Client: How does the starting minibinder sit on this HNH endonuclease from Pseudomonadota?

Target: MANQITKHRKAAFDRQNGRCCYCGFLMWQDAAEPFAKSHRISVAQARPFQCTAEHLKARQDGGSDGPRNIAAACIRCNRTRHKGKKTPEPMQYQELVQKRLDRGGWVSLPAKTTLKRSNPPDLARLFEL

Starting binder: NEMERIKAEIARLEKLHAEKAAEFAPIEKALLDYDAEVEKLGEESKPYIEAYAVVTAIINSMHYYLNEIQDEINGLYIQLDLLILAQ

Predicted structure:
């Protein structure tokens, strides 16, 4: 069924406490508007925080659609990971994302926002990496 | 070489981002101060509803612009890291 990926994404979202597996920001699943209002950002700024199904091992490399290969990642992190010709390994990518966030990069948010990241999940433990 | 090209592009984009962020920061502060002042008329008042809409649109545009630059920087850092690891 085409919805198996969505089922696994939702399970991953719950295991990750609603936070992106890479950046650690909260994500939204169904509606951007309540998320935007709750965090004092615009709907346009909320869009990159949408939860997506993240294949930890890309399908082109033999990655499955199974629950151990599907994490929940925000659009920004998912898109950036797969942007170039070479896709970084998930744990190395998480470390680089956190490094950029620690230096004040990765994302620009309005000063009024209450949106804050937390420590991202331990990918090796949750997904047997 | 490829690594030097990427480093140069990162430096260029980081300078642009920093310059725009510095330009936008006092504007965002002024807009938020204006929003707070008009809010005193009531958060459901017509003047405040109108002020909120304008303030939100401008702040959103500024951070959208900054995020377009940041997205390019992010991708370049990923590729640079992969090249460094390949050495």
């Amino acid at each position: 069924m085409a919805n198996q990926i969505t089922k696994h994404r939702k399970a991953a979202f719950d295991r990750q406490n609603g936070r992106c597996c890479y950046c650690g920001f909260l994500m939204w699943q169904d509606a951007a508007e309540p998320f935007a209002k709750s965090h004092r950002i615009s709907v346009a700024q909320a869009r990159p925080f949408q939860c997506t199904a993240e294949h930890l091992k890309a399908r082109q490399d033999g990655g499955s659609d199974g629950p151990r290969n599907i994490a929940a990642a925000c659009i920004r992190c998912n898109r950036t990971r797969h942007k170039g010709k070479k896709t970084p390994e998930p744990m190395q990518y998480q470390e680089l994302v956190q490094k950029r966030l620690d230096r004040g990069g990765w994302v620009s948010l309005p000063a009024k926002t209450t949106l804050k990241r937390s420590n991202p999940p331990d990918l090796a433990r949750l997904f047997e990496l | 070489n490829e690594m030097e090209r990427i480093k140069a592009e990162i430096a260029r984009l980081e300078k642009l981002h920093a310059e725009k962020a510095a330009e936008f920061a006092p504007i965002e502060k002024a807009l938020l101060d204006y929003d707070a002042e008009v809010e005193k008329l009531g958060e459901e008042s017509k003047p405040y509803i109108e002020a909120y809409a304008v303030v939100t649109a401008i702040i959103n545009s500024m951070h959208y612009y900054l995020n377009e630059i940041q997205d390019e920087i992010n991708g370049l850092y990923i590729q640079l890291d992969l090249l460094i690891l390949a050495q």

Consultant: Its second helix makes most of the contacts, running from the target's Ser108 and Pro110 past Trp106 to a hydrophobic patch around Tyr93 and Leu96. The first helix adds salt bridges to the target's Arg100 and Lys112. All structures and outcomes here come from computation, not measurement.

Client: What does I78G do in the binder's second helix?

Consultant: Predicted affinity falls sharply. Ile78 nestles against the target's Pro88, Tyr93, Leu96 and Trp106, whereas glycine only grazes Leu96. Removing the side chain probably leaves that patch uncovered, and new hydrogen bonds elsewhere do not compensate.

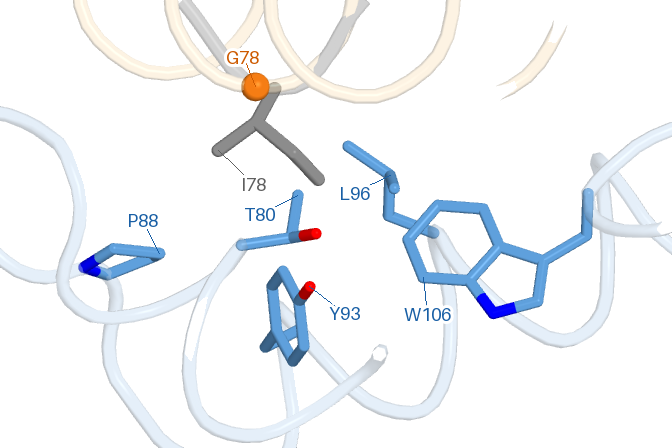
I78G near the target's Pro88, Tyr93, Leu96 and Trp106, with the old side chain gray, the new residue orange and target residues blue. The close-ups each come from a single predicted structure, whose polar contacts are dashed; some don't hold up in repeat predictions, and the text doesn't count them.

Client: And E14L with L82V?

Consultant: Predicted affinity holds steady. Leu14, in the first helix, gives up the salt bridge to the target's Arg100, while the shorter Val82 keeps the target's Lys86 but loses Pro88. The binder's Gln70 gains hydrogen bonds, which may offset this.

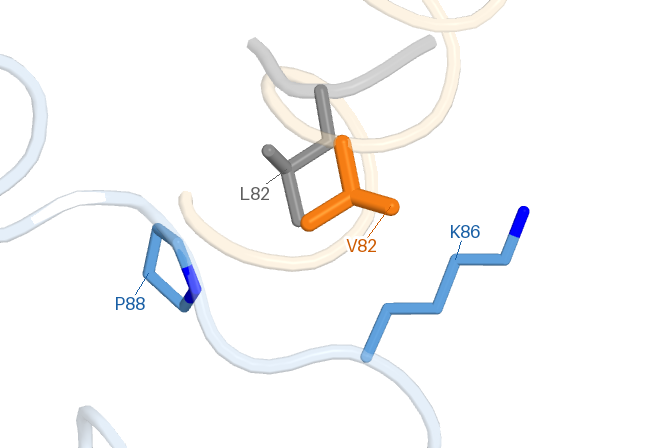
L82V beside the target's Lys86 and Pro88.

Client: What about K7E, in the first helix?

Consultant: It is an equally good predicted binder. Neither side chain has lasting contact with the target, so the charge reversal apparently matters little.

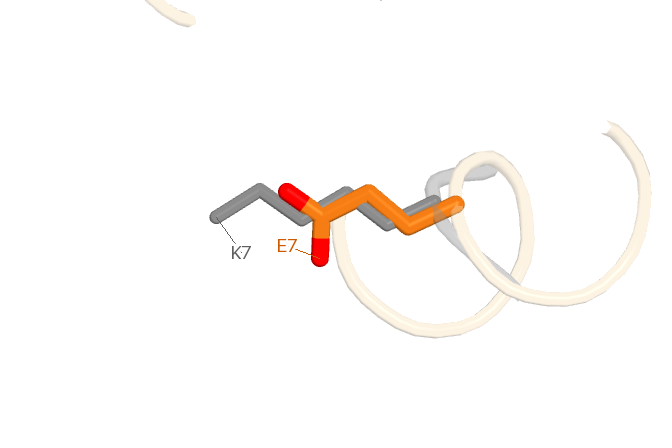
K7E, with no target residue near enough to draw.

Client: How does I59V with I78H fare?

Consultant: This mutant is a far poorer predicted binder. Val59 no longer reaches the target's Pro110. His78 touches Thr80 and Pro88 but leaves Tyr93, Leu96 and Trp106. A polar ring probably suits that patch badly, though either mutation could contribute.

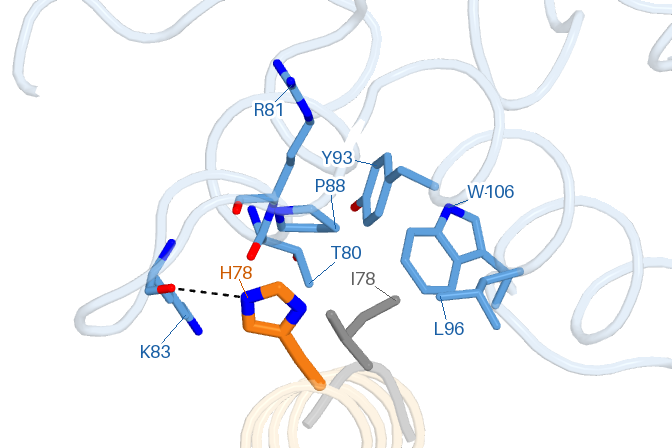
I78H among target residues including Thr80, Pro88, Tyr93 and Trp106.

Client: What happens with N74I?

Consultant: Predicted affinity barely moves. The binder's Asn74 hydrogen-bonds to the backbone of the target's Trp106; isoleucine cannot, but rests against Trp106 and Arg76. The binder shifts, trading first-helix contacts for hydrogen bonds to the target's Ala44.

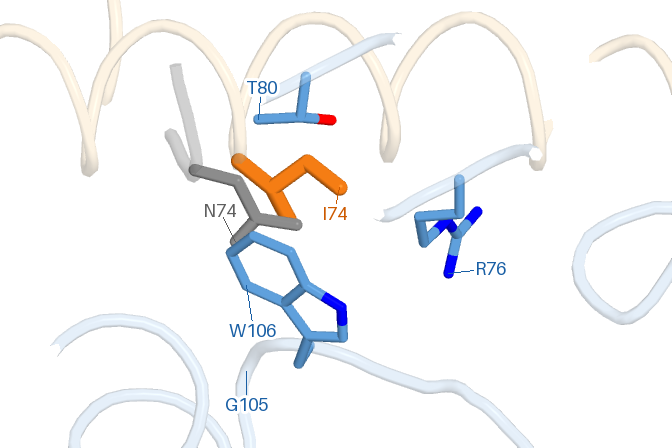
N74I near the target's Arg76 and Trp106.

Client: And L66E together with N74W?

Consultant: The pair is predicted to leave the complex about as stable. Glu66 loses leucine's contact with the target's Ser108. As the binder shifts, Trp74 spreads over the target's Arg76, Arg100, Gly105 and Trp106, perhaps making up for the missing hydrogen bond.

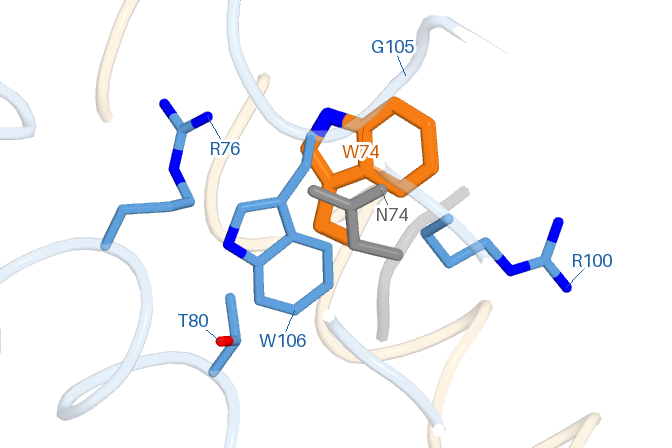
N74W with the target's Arg76, Arg100, Gly105 and Trp106.

Client: What does E28T do?

Consultant: Predicted affinity is essentially unchanged. Threonine drops this first-helix glutamate's hydrogen bond to the backbone of the target's Ala111, and the binder's Glu14 loses its salt bridge. Both look dispensable.

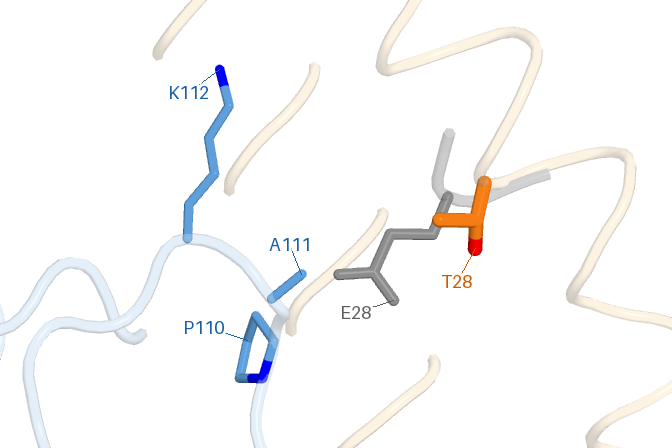
E28T near the target's Pro110, Ala111 and Lys112.

Client: And G75T, in the second helix?

Consultant: It is neither a better nor a poorer predicted binder. Glycine only brushes the target's Thr80, and threonine just skims Thr80 and Lys83. There seems to be room for a small side chain, but little to gain.

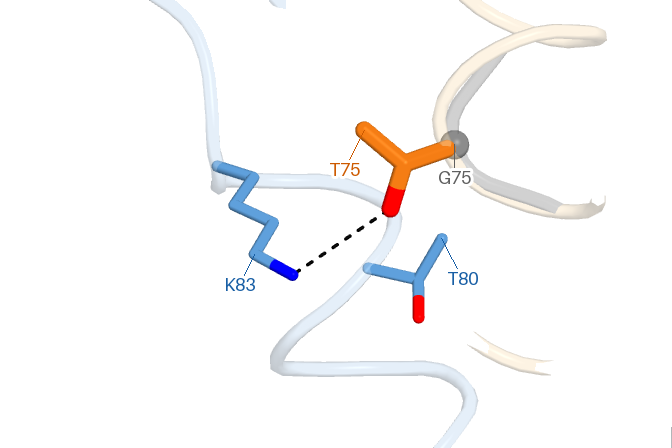
G75T beside the target's Thr80 and Lys83.

Client: What about N74Q?

Consultant: It is predicted to destabilize the complex. Glutamine still touches the target's Trp106, but the backbone hydrogen bond goes and the binder shifts. Its longer side chain may misplace the amide without adding the packing that isoleucine or tryptophan offers.

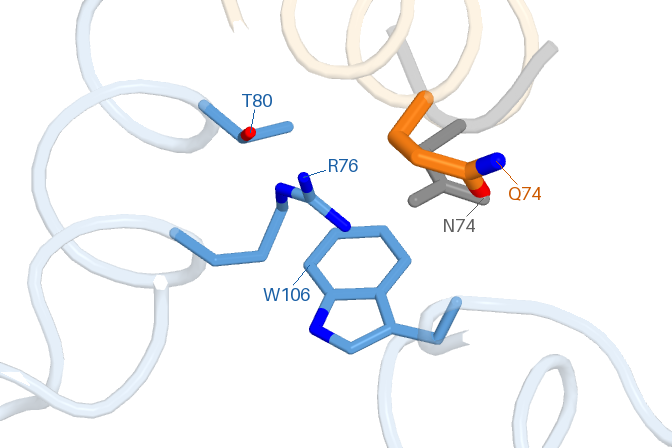
N74Q near the target's Arg76, Thr80 and Trp106.

Client: How about R5E with Y77K?

Consultant: Predicted affinity rises, making this the best design so far, and both mutations carry forward. Position 5 has no steady target contact either way. Lys77 lies against the target's Arg100 as tyrosine did, an unpromising pairing of like charges. However, the binder's Asp81 now forms a salt bridge with Arg100, and its Tyr64 and Asn67 engage the target's Gln45. These contacts may explain the gain, but neither mutation can be credited alone.

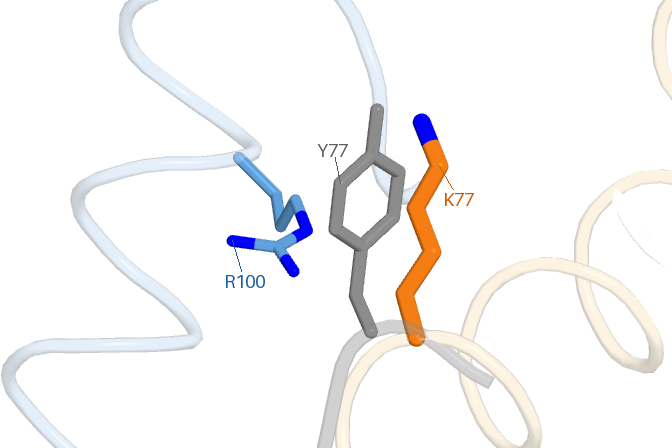
Y77K beside the target's Arg100.

Client: On that design, what do H63L and G75Q do?

Consultant: They make a poorer predicted binder. Leu63 keeps histidine's packing on the target's Leu109 and Pro110 but cannot hydrogen-bond to Ser108, while Gln75 reaches the target's Lys83. The lost bond may matter, as may contacts lost by the binder's Ile59 and Asn60.

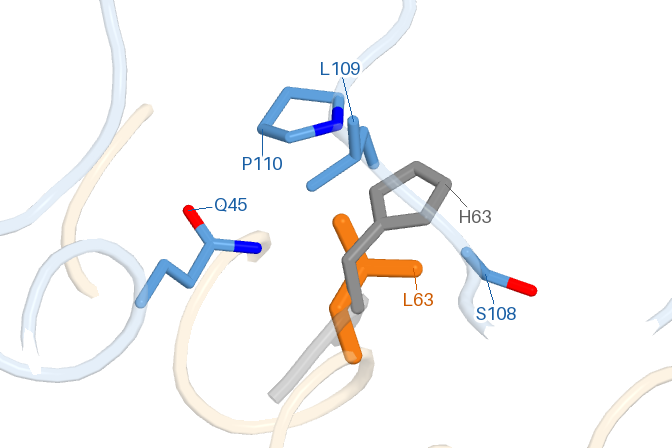
H63L with the target's Gln45, Ser108, Leu109 and Pro110.

Client: And I59L with N74S?

Consultant: Predicted affinity falls steeply. Leu59 loses the target's Pro110, and Ser74 touches Trp106 without bonding to its backbone. The binder shifts too. Serine may be too small to supply either that bond or replacement packing, though its effect is not isolated.

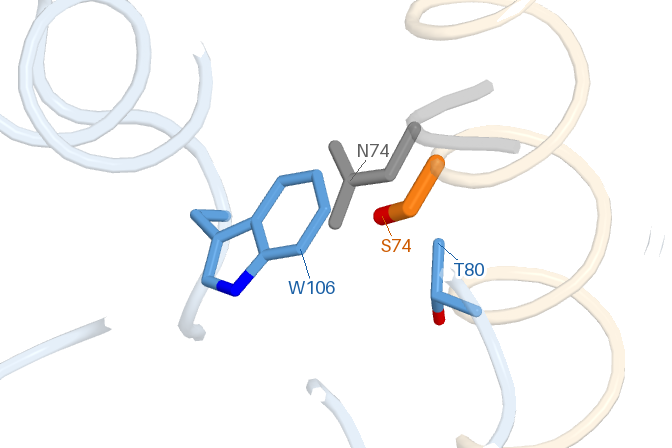
N74S near the target's Thr80 and Trp106.

Client: What does Q70R do?

Consultant: It is predicted to destabilize the complex greatly. The binder's Gln70 lies against the target's Trp106, whereas arginine hardly meets it, and the binder's Asn60 and Tyr64 lose contacts. A long, positive side chain probably fits poorly on this arginine-rich surface.

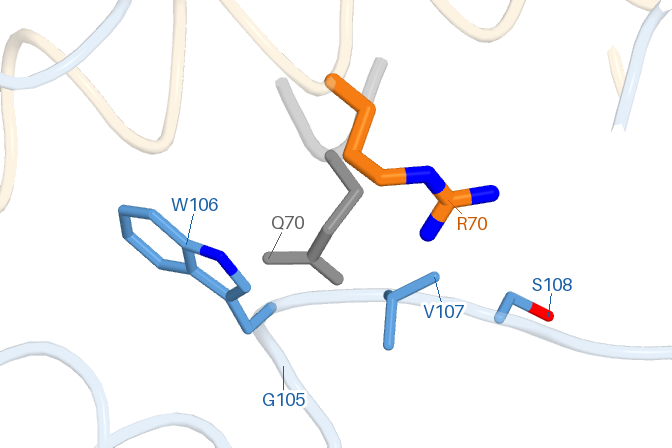
Q70R beside the target's Gly105, Trp106, Val107 and Ser108.

Client: And D71G?

Consultant: The mutant is a much poorer predicted binder. The binder's Asp71 loses its salt bridge to the target's Arg76, glycine merely grazes Lys83, and the pose changes. That charge pair likely anchors the helix, which glycine may also loosen.

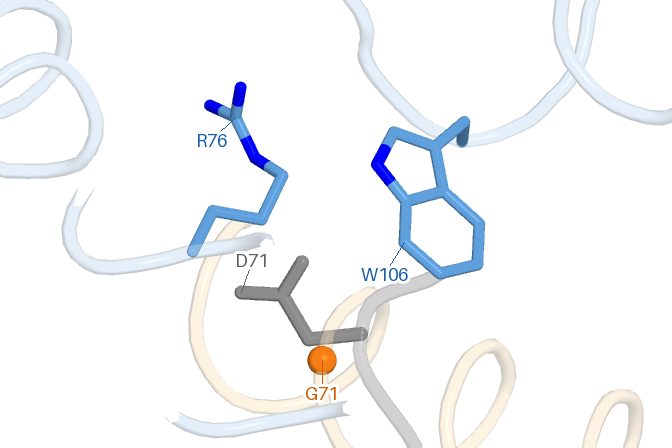
D71G near the target's Arg76 and Trp106.

Client: What about Y64R with K77V?

Consultant: Predicted affinity stays about level with the best design so far. Arg64 gives up tyrosine's packing on the target's Ala44 and Gln45. Val77 removes the like-charge pairing and touches the target's Leu96 and Arg100. A loss and a gain may be cancelling.

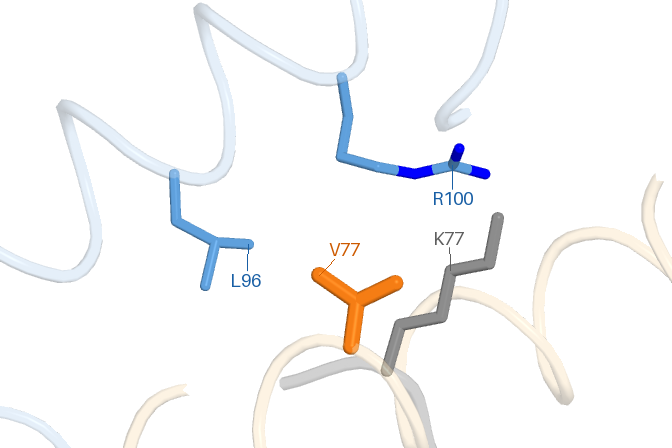
K77V with the target's Leu96 and Arg100.

Client: How does Y52H fare?

Consultant: It is predicted to stabilize the complex and carries forward in the new best design so far. Tyrosine scarcely reaches the target's Arg40, and histidine has no steady contact, so local contacts do not explain the gain. The binder repositions, losing contacts with the target's Pro110 and Lys112, while its Asn60 bonds to the backbone of the target's Val43 and Ala44. The benefit may come from this new seating.

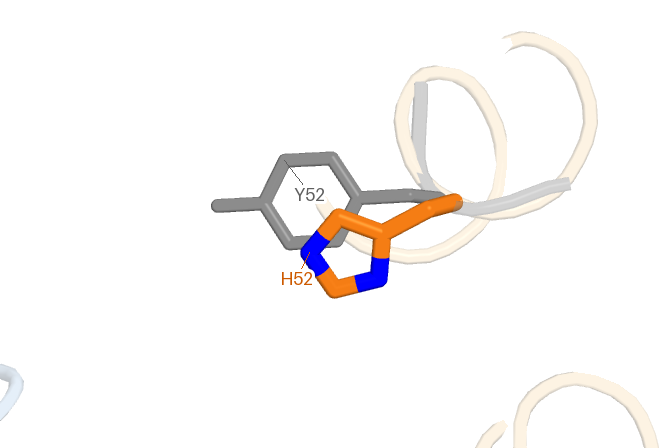
Y52H, with the old binder overlaid on the new pose and no target residue near enough to draw.

Client: From there, what about N67H with N74W?

Consultant: Predicted affinity falls. His67 exchanges a hydrogen bond to the target's Ala44 backbone for packing on Arg47 and Pro48. Trp74 covers the target's Arg100, Gly105 and Trp106 but forfeits its backbone bond, and the binder's Asn60 loses its bonds too. N74W was tolerated earlier, but with a different partner mutation and pose, so the cause stays uncertain.

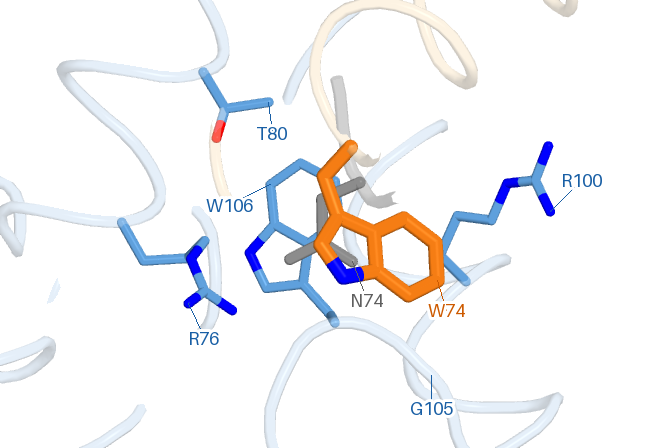
N74W among target residues including Arg100, Gly105 and Trp106.

Client: And N74L with I78V?

Consultant: Together they are predicted to destabilize the complex severely. Leu74 touches the target's Arg76 and Trp106 without the hydrogen bond, and the smaller Val78 gains Pro88 but loses Leu96. The binder's Asn60 again lets go. Altering both neighbors of the target's Trp106 may be too much at once.

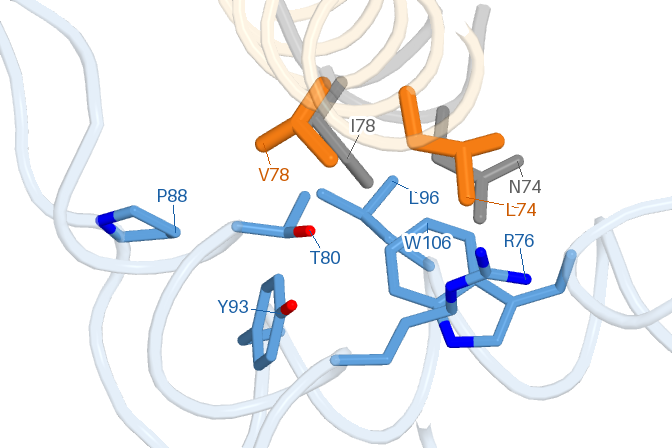
I78V and N74L with the target's Arg76, Tyr93, Leu96 and Trp106.

Client: Which design is best overall?

Consultant: The one carrying R5E, Y52H and Y77K, a far better predicted binder than the start, with a confidently modelled interface.

Final binder: NEMEEIKAEIARLEKLHAEKAAEFAPIEKALLDYDAEVEKLGEESKPYIEAHAVVTAIINSMHYYLNEIQDEINGLKIQLDLLILAQ

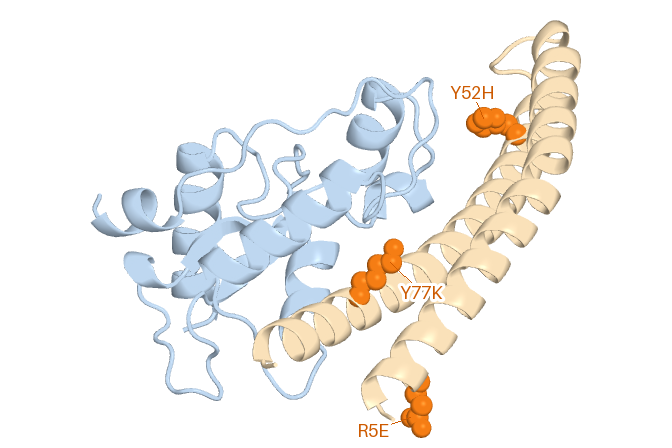
The whole final complex, with the target pale blue, the binder pale orange and the side chains changed from the start as orange spheres.

Client: So what does this target want from a binder?

Consultant: The predictions favor a helix with Ile78 covering the target's Tyr93, Leu96 and Trp106, Gln70 against Trp106, and Asp71 paired with Arg76. The binder's Asn74 supplies a backbone hydrogen bond to Trp106; large hydrophobic replacements are sometimes tolerated, but no mutant carrying one raises predicted affinity. In the final model, the binder's Asn60 and Asn67 offer amides to the target backbone around Ala44, while its acidic Glu72 and Asp81 meet the target's Lys83, Lys99 and Arg100. First-helix contacts appear less important.

The predictions argue against smaller or polar side chains at binder position 78, arginine at 70, glutamine and possibly serine at 74, and removing the aspartate at 71.